# An antibody Fv against 4-carboxymuconolactone decarboxylase

The target, a bacterial 4-carboxymuconolactone decarboxylase: MSNDKSDNVFFDLGLQVRKEVLGAAYVDNTLNQSSDFDREFQRWITSTAWGAIWGRTELSLRDRSLITITQLASLGNLEELALHLRATKNTGLSKSDVKEALMQVGVYSGVPAANAAFRIAKKVFEEMED

The starting Fv: VH: QVQLQESGPGLVKPSETLSLTCTVSGFSFSVYDWHWVRQAPGKGLEWLGVIFPDGLKNYNTPFTSRLTISVDTSKNQFSLKLSSVTAADTAVYYCARDNYNGDFHWGQGTLVTVSS VL: EIVLTQSPDFQSVTPKEKVTITCRASQSVSEYLHWYQQKPDQSPKLLIKHATTLLSGIPSRFSGSGSGTDFTLTINSLEAEDAATYYCQQEESLPLTFGQGTKLEIK

Here is the predicted structure of the unmutated complex.
């Protein structure tokens, strides 16, 4: 009986969206290498963040990616910022879009946070452009 | 443009460890996924494994007990070790960078022959 | 693991004709299916990513279609330089897997 799948409607959508944004192989590995310690958390993130929020169509994946990058930069979550900067190839943000977003971070979240985010973004984009 | 170059011994004796290095020109390992793929002479492509930017690894099932993939960021290199080799491990070995969305950039490949 | 089965294994084709190569996955790979071209003594070369997206610099005579389990690579007017072995590859889940290959020769 597949009634448990209807309780997982956000999970299935979330898995699809997470793979589209972050890369299918990366996401598959993350879920397959989770242990008993963090497996429920990884599945919960897939359902909640990726299914329930990223899966909403009121904003495009591009727009959600832009918002996420600014939030991560503002909070100083630099490792997760690097992951989402890598994801811009999938979400359709340009280098110019990211630059403008980080300029905004400088005004509303402070120059030190923006400066750190620019350093990470410069490194990531240089590596992505060969 | 990124350049990947495989290097290592072209001949390895049976039961020994095959050891290869992929040198990546001018790049940090903090962004991309790094793969090893091989191709036995006259055969198809076989994926061996990957190392992700966060250090997580995944090895193809037949190789989980014999394969080690590692990174040396100070040398811009990532490596393959395959222990207990046999003639079946004779192949061209490729390193590759995955740009997140399946856009592999391949090295030139290096032939490794397992023979006494 | 997801098995990819290509058809045909081999095809001898007259120049300027249309060539179709199929790839069937043992379970859905959504759109995470890629097509590679490999010439003798060369590294594989990506032609099409995500089933339908033609890479920059690849001739427009190449196209891809399909999703889920059934995929097709099409060469609309074969050129002599297209003689090669073609592989499909899935990136939906690990381990990454390749089709067995389709060798094209020119008559």
């Amino acid at each position: 009986m597949s009634n448990d799948k209807s309780d997982n409607v956000f999970f299935d959508l979330g898995l699809q969206v997470r793979k589209e944004v972050l890369g299918a192989a990366y996401v598959d590995n993350t879920l397959n290498q989770s242990s008993d310690f963090d497996r429920e958390f990884q599945r919960w993130i897939t359902s909640t963040a990726w299914g329930a929020i990223w899966g909403r169509t009121e904003l495009s994946l591009r727009d959600r990616s832009l918002i996420t990058i600014t939030q991560l930069a503002s909070l100083g979550n630099l490792e997760e910022l690097a992951l989402h900067l890598r994801a811009t190839k999938n979400t359709g943000l340009s280098k110019s879009d990211v630059k403008e977003a980080l300029m905004q971070v400088g005004v509303y979240s402070g120059v030190p946070a923006a400066n750190a985010a620019f350093r990470i973004a410069k490194k990531v984009f240089e590596e992505m452009e060969d | 443009q990124v350049q990947l170059q495989e290097s290592g011994p072209g001949l390895v004796k049976p039961s020994e460890t095959l050891s290869l290095t992929c040198t990546v020109s001018g790049f940090s390992f903090s962004v991309y996924d790094w793969h090893w793929v091989r191709q036995a002479p006259g055969k198809g492509l076989e994926w061996l494994g990957v190392i992700f930017p966060d250090g997580l690894k995944n090895y193809n099932t037949p190789f989980t007990s014999r394969l080690t993939i590692s990174v040396d960021t100070s040398k811009n290199q990532f490596s393959l070790k395959l222990s207990s080799v046999t003639a079946a491990d004779t192949a061209v070995y490729y390193c590759a960078r995955d740009n997140y969305n399946g856009d592999f950039h391949w090295g030139q490949g290096t032939l490794v022959t397992v023979s006494s | 693991e997801i098995v990819l089965t290509q058809s045909p294994d081999f095809q001898s084709v007259t120049p300027k004709e249309k060539v179709t190569i199929t790839c069937r996955a043992s379970q859905s790979v959504s759109e995470y299916l890629h097509w590679y071209q490999q010439k003798p003594d060369q590294s594989p070369k990506l032609l099409i990513k995500h089933a339908t997206t033609l890479l920059s610099g690849i001739p427009s005579r190449f196209s891809g279609s399909g999703s889920g389990t059934d995929f097709t690579l099409t060469i609309n007017s074969l050129e002599a330089e297209d003689a090669a072995t073609y592989y499909c590859q899935q990136e939906e889940s690990l381990p990454l897997t390749f089709g067995q290959g389709t060798k094209l020769e020119i008559k």

Binder residues carry the prefix VH or VL, and unprefixed residues are the target's. Numbering runs sequentially along each chain. Every effect on binding described here is predicted from modeled structures, and neither the effects nor the structures are measured.

The site is mostly helical. VL and CDR-H2 cover the target's stretch from K19 to Q33, while CDR-H1 lies against V124, E127 and M128 near the C-terminus. R86 meets all three heavy-chain loops and forms a salt bridge with VH D33. Each variant is built on the best design so far, the incumbent, and judged against it.

## CDR-L3 beside K19 and D28

VL E92→N is more likely to bind, by the model, and becomes the incumbent. The backbone hydrogen bond to K19 stays, while the side chain trades its salt bridge with that lysine for a hydrogen bond. A neutral amide seems sufficient here, though the contacts do not explain its advantage.

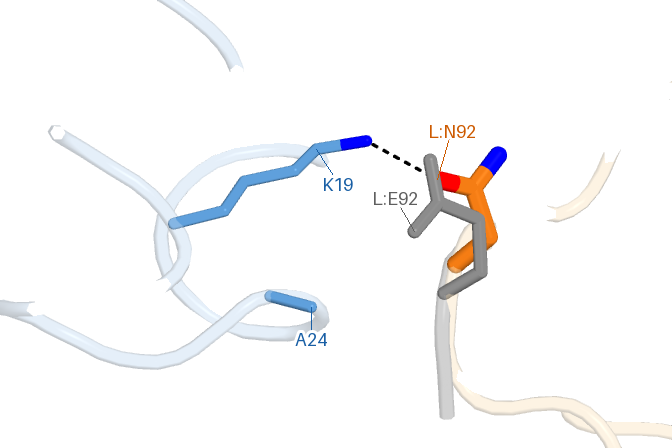
VL E92→N beside K19 and A24, with the old side chain gray, the new one orange and target residues blue. In every panel, a dashed line is a polar contact in that particular model; the text goes by what most predictions agree on, which may be fewer bonds.

With VL L94→H, predicted binding becomes far less likely. Leucine rests against N29 while its backbone hydrogen-bonds to D28, and the histidine variant cannot be placed reliably. A rigid, polar ring may fit this spot poorly.

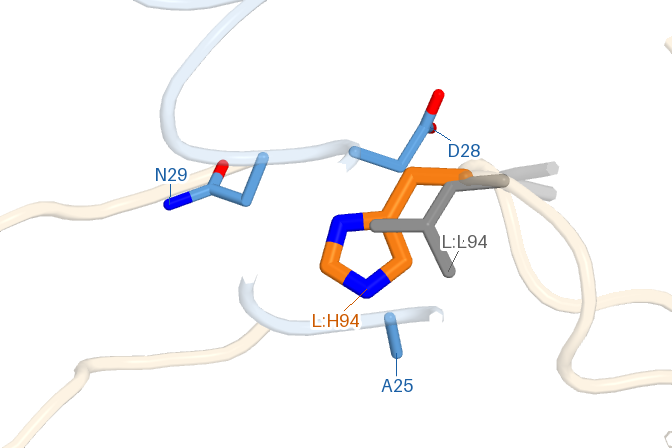
VL L94→H with target A25, D28 and N29.

VL S93→T leaves the modeled chance of binding about the same, so serine stays. Either residue only grazes D28, which presumably gives the added methyl little to do.

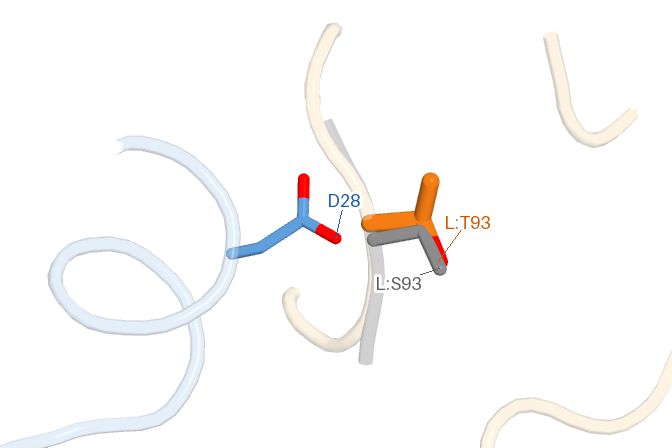
VL S93→T next to target D28.

## Across the loops, from N29 to the target's C-terminus

The model rates VH V31→G / VH L56→S / VL N92→D / VL L94→F far less likely to bind. No dependable pose emerges. Glycine removes the side chain that lies against V124, E127 and M128, and phenylalanine puts a ring where leucine meets N29. Either could hurt, as could the altered partner for K19, but the swaps cannot be separated.

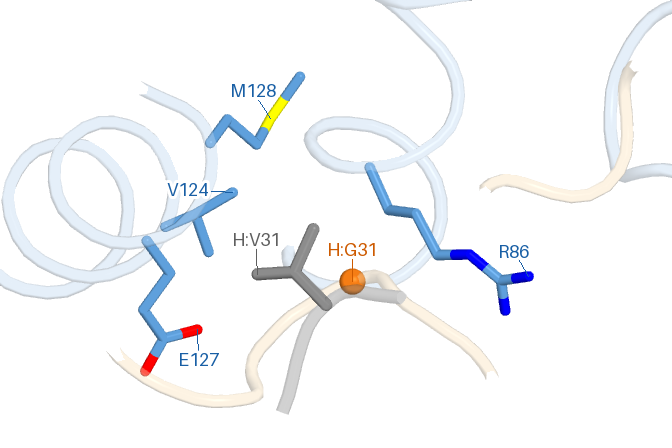
VH V31→G, laid onto the earlier design's pose, with target R86, V124, E127 and M128.

VH V31→G / VH L56→S / VH N99→L / VL L94→Y is also far less likely to bind in the prediction, and its placement is uncertain. It repeats the loss of valine and replaces an asparagine that only brushes K89 and D130. Every variant with a ring at VL 94 fares badly, although only histidine is tested alone.

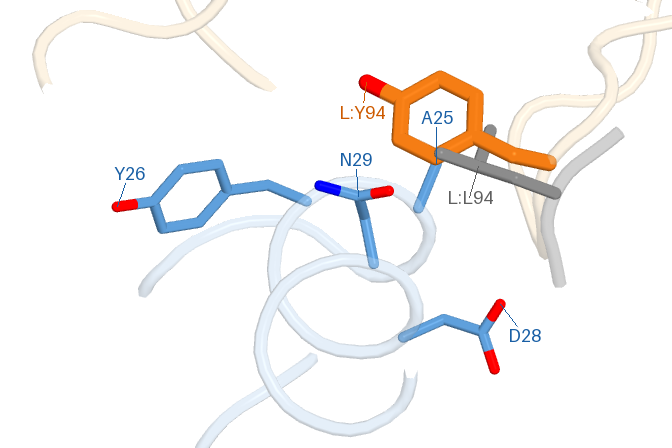
VL L94→Y among target A25, Y26, D28 and N29.

For VH Y32→L / VH P53→D / VH N58→Q / VH R97→N, the computed likelihood of binding falls sharply. In the incumbent, these residues engage M128, R86, N29 and D130 respectively, the last through a salt bridge. Disturbing them together may be too much, but there is no trustworthy structure to show which loss matters.

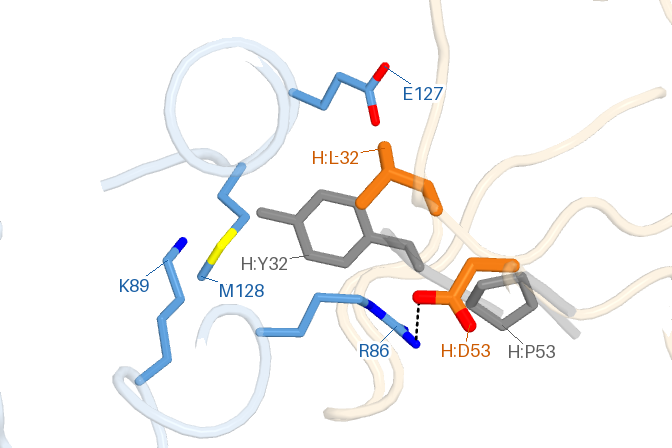
VH Y32→L / VH P53→D with target R86, K89, E127 and M128.

VH V31→N / VH L56→W / VH D98→E / VH N99→E comes out less likely to bind, by the model. Tryptophan reaches Q33 and VH E99 pairs with K89, while VH 98 makes no lasting contact either way. VH N31 stays against V124 and M128 but loses valine's backbone bond to R86 and its packing with E127. The new contacts apparently do not cover the combined cost.

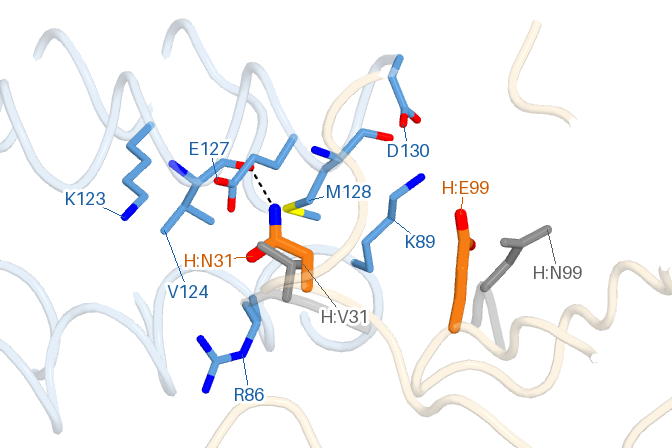
VH V31→N / VH N99→E with target residues including R86, K89, V124 and M128.

## VH 100 and the surface around R86

VH Y100→T makes predicted binding more likely and is carried forward. Tyrosine lies against L22, R86 and A87 in the starting model, but in the incumbent it merely skims K89 and N90. Threonine touches those lightly, along with L22 and G23. Meanwhile VH Y32 and VH N99 settle against K89, and R86 loses its hydrogen bond to VH V31 and its salt bridge to VH D33. The gain may reflect this rearrangement more than threonine's own contacts.

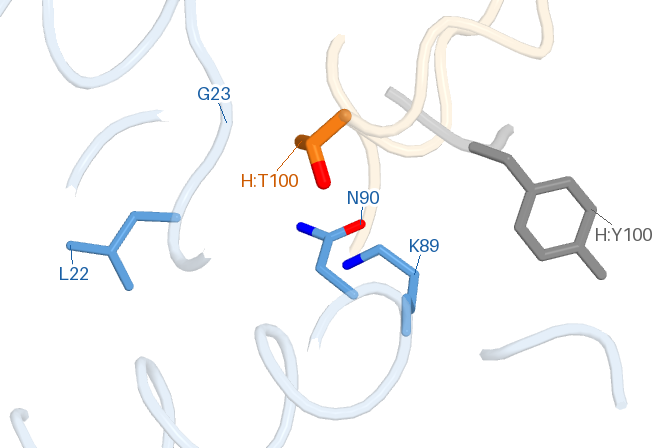
VH Y100→T, with the old binder laid onto the new pose, near target L22, G23, K89 and N90.

VH V31→E / VH L56→S / VH T100→M / VL E31→K is more likely to bind, by the model, and takes over as incumbent. VH E31 forms a salt bridge with R86, though it sits near the like charge of E127. Serine hydrogen-bonds to N29, which leucine hardly reached. Methionine lays its flexible, nonpolar chain against L22, R86 and A87, and its backbone bonds to N90. In CDR-L1, the charge reversal creates a salt bridge to E20. All are plausible contributors, and this variant isolates none.

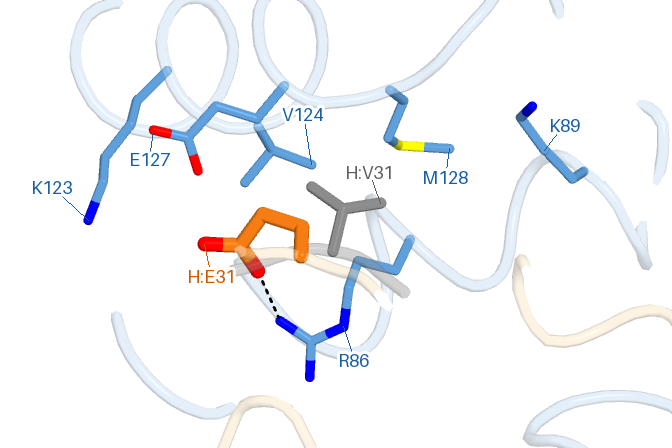
VH V31→E with target residues including R86, V124 and E127.

## CDR-H2 and CDR-H1

Swapping VH F52→M leaves the Fv far less likely to bind in the model. Phenylalanine covers A25, Y26 and N29, whereas methionine misses A25. CDR-H1 also gives up contacts with V124, E127 and M128, suggesting that the flat ring helps seat the heavy chain beyond its own patch.

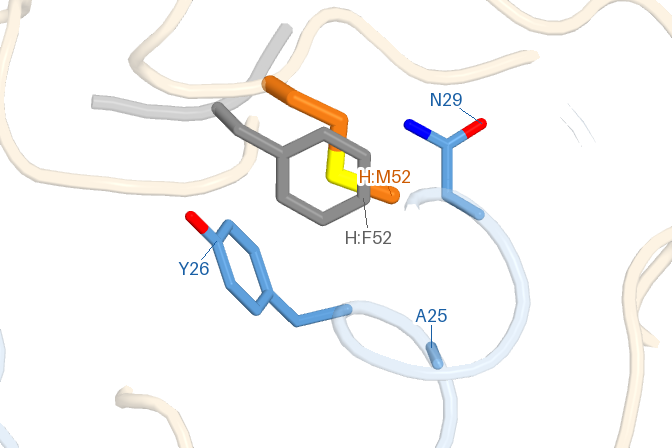
VH F52→M against target A25, Y26 and N29.

The reversal VH E31→V is predicted to be about as likely to bind, and the incumbent stands. Valine gives up the R86 salt bridge, but it escapes the nearby charge of E127 and picks up M128, which VH Y32 releases. These effects may cancel, so glutamate probably did not drive the earlier gain.

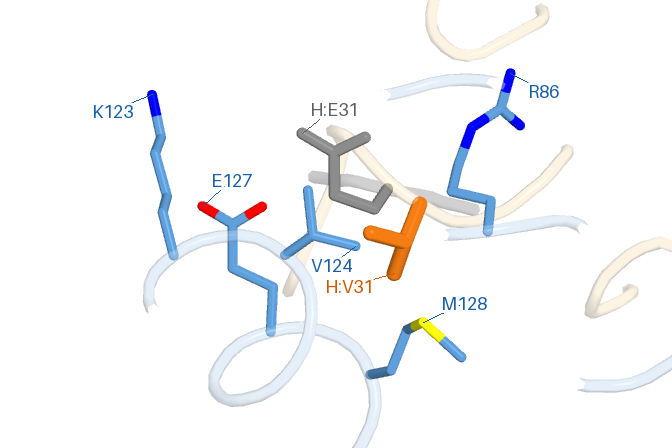
VH E31→V with target R86, K123, V124, E127 and M128.

With VH S30→K / VH F52→E / VH H105→I / VL K31→Y, modeled binding is far less likely. The complex has no reliable arrangement. The swaps remove the serine bonded to E127, the ring on Y26, a marginal contact with E129 and the lysine paired with E20. Given the methionine result, losing VH F52 is a reasonable suspect.

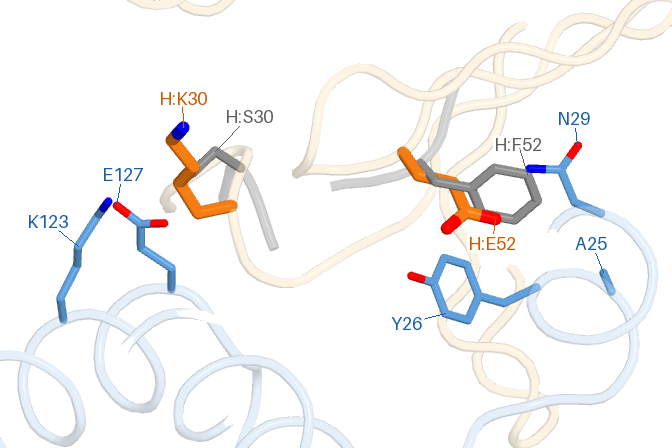
VH F52→E / VH S30→K, laid onto the earlier design's pose, with target A25, Y26, N29, K123 and E127.

The model finds VH S28→F / VH E31→V / VH Y32→N / VH M100→F more likely to bind, and all four swaps are kept. VH F100 retains methionine's packing partners and spreads onto G23, K89 and N90, as a broad ring can. CDR-H1 appears to reseat: the VH V31 backbone bonds to R86 and E127, VH F27 reaches K123 and E126, and VH F29 meets K123. The smaller VH N32 keeps only E127, which VH F28, like the serine before it, scarcely contacts. The benefit could come from either loop or both.

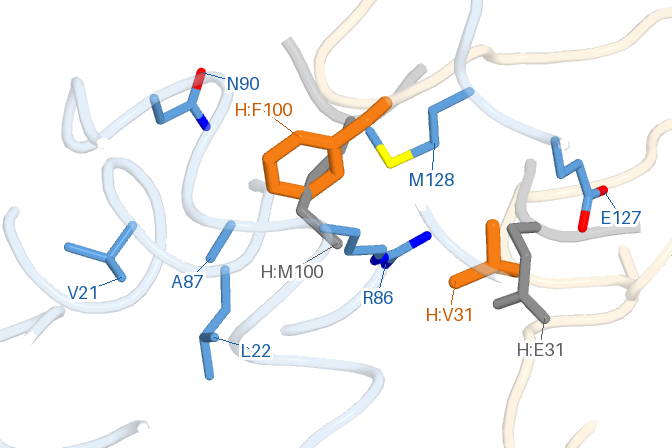
VH M100→F / VH E31→V with target residues including L22, R86, A87, N90 and E127.

## CDR-H3 between K89 and D130

VH N99→T lowers the predicted likelihood of binding. Once peripheral, this asparagine now hydrogen-bonds to D130 and the M128 backbone, while its own backbone bonds to K89. Threonine keeps just a glancing contact with K89, perhaps because its short, branched side chain cannot match the amide's reach.

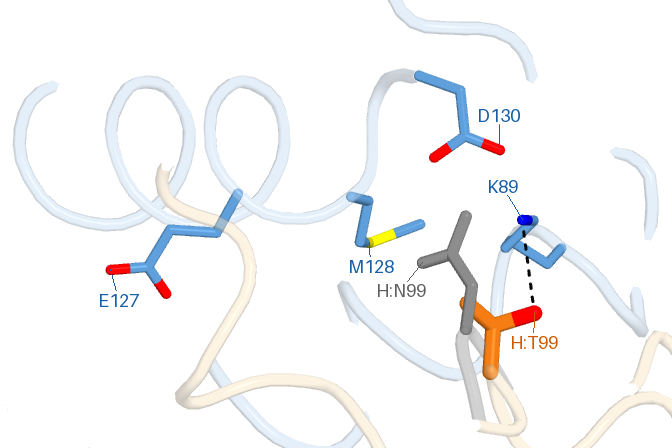
VH N99→T beside target K89, E127, M128 and D130.

VH N99→M is likewise less likely to bind, by the model. Methionine leans on K89 but makes none of asparagine's hydrogen bonds, and VH N101 loses its hold on N90. Together, these variants suggest that neither polarity nor length alone replaces the amide.

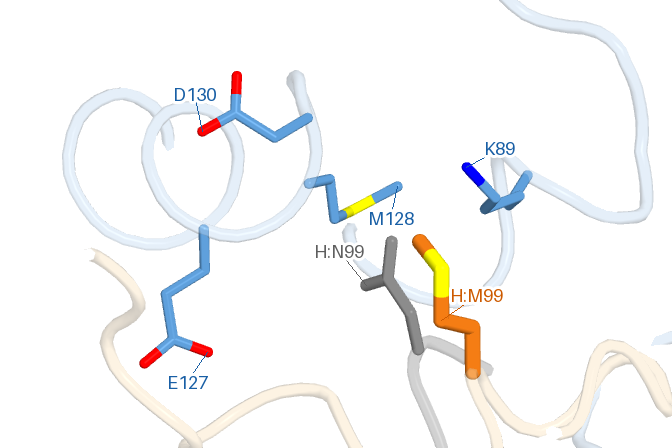
VH N99→M beside target K89, E127, M128 and D130.

For VH R97→V / VH D103→Y / VL E91→W / VL S93→K, binding is computed to be less likely. The heavy-chain swaps remove a hydrogen bond to the E127 backbone and a salt bridge to K89, and VH N99 loses its bonds to K89 and D130. Tryptophan simply keeps the A25 contact, while lysine settles against D28. The thinner polar network of CDR-H3 is a plausible cause, though no swap is isolated.

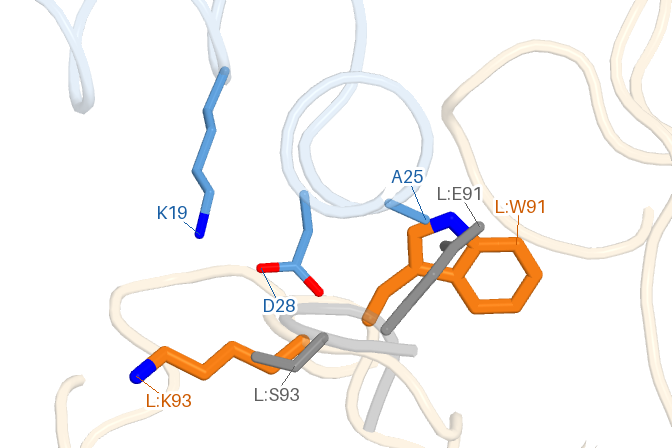
VL E91→W / VL S93→K with target K19, A25 and D28.

## The whole interface

The best design carries VH S28→F / VH Y32→N / VH L56→S / VH Y100→F / VL E31→K / VL E92→N, with VH 31 back at valine. By the model, it is far more likely to bind than the start, and its interface is predicted with confidence.

Its sequence: VH: QVQLQESGPGLVKPSETLSLTCTVSGFFFSVNDWHWVRQAPGKGLEWLGVIFPDGSKNYNTPFTSRLTISVDTSKNQFSLKLSSVTAADTAVYYCARDNFNGDFHWGQGTLVTVSS VL: EIVLTQSPDFQSVTPKEKVTITCRASQSVSKYLHWYQQKPDQSPKLLIKHATTLLSGIPSRFSGSGSGTDFTLTINSLEAEDAATYYCQQENSLPLTFGQGTKLEIK

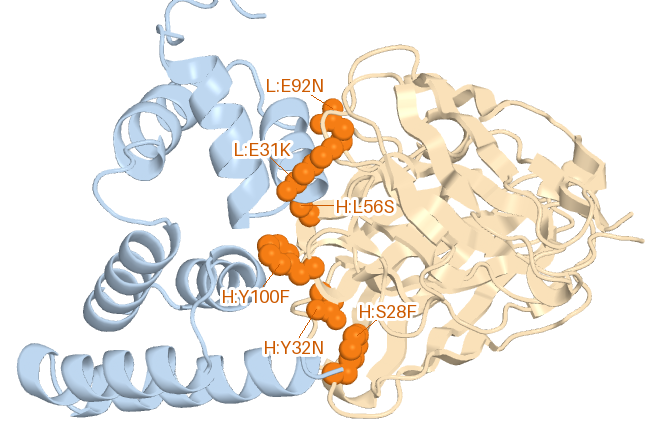
The final complex, with the target pale blue, the binder pale orange and side chains that differ from the start as orange spheres.

The predictions favor a binder that lays nonpolar side chains on the target's helices: phenylalanine at VH 52 over A25 and Y26, leucine at VL 94 beside N29, and phenylalanine at VH 100 against L22, R86 and A87. That last preference, like the one for methionine before it, rests on combined swaps. VH F27 and VH F29 cover the C-terminal helix, while VH 31 accepts valine or glutamate between R86 and E127.

Around this packing, the predictions favor asparagine at VH 99 for M128 and D130, and at VL 92 for K19. The best design also pairs VH D33 with R86, VH D103 with K89, VL K31 with E20 and VH S56 with N29, though none of these is tested alone. The model disfavors replacing the VH 52 ring, putting a ring at VL 94, and trading the hydrogen bonds of CDR-H3 for nonpolar bulk.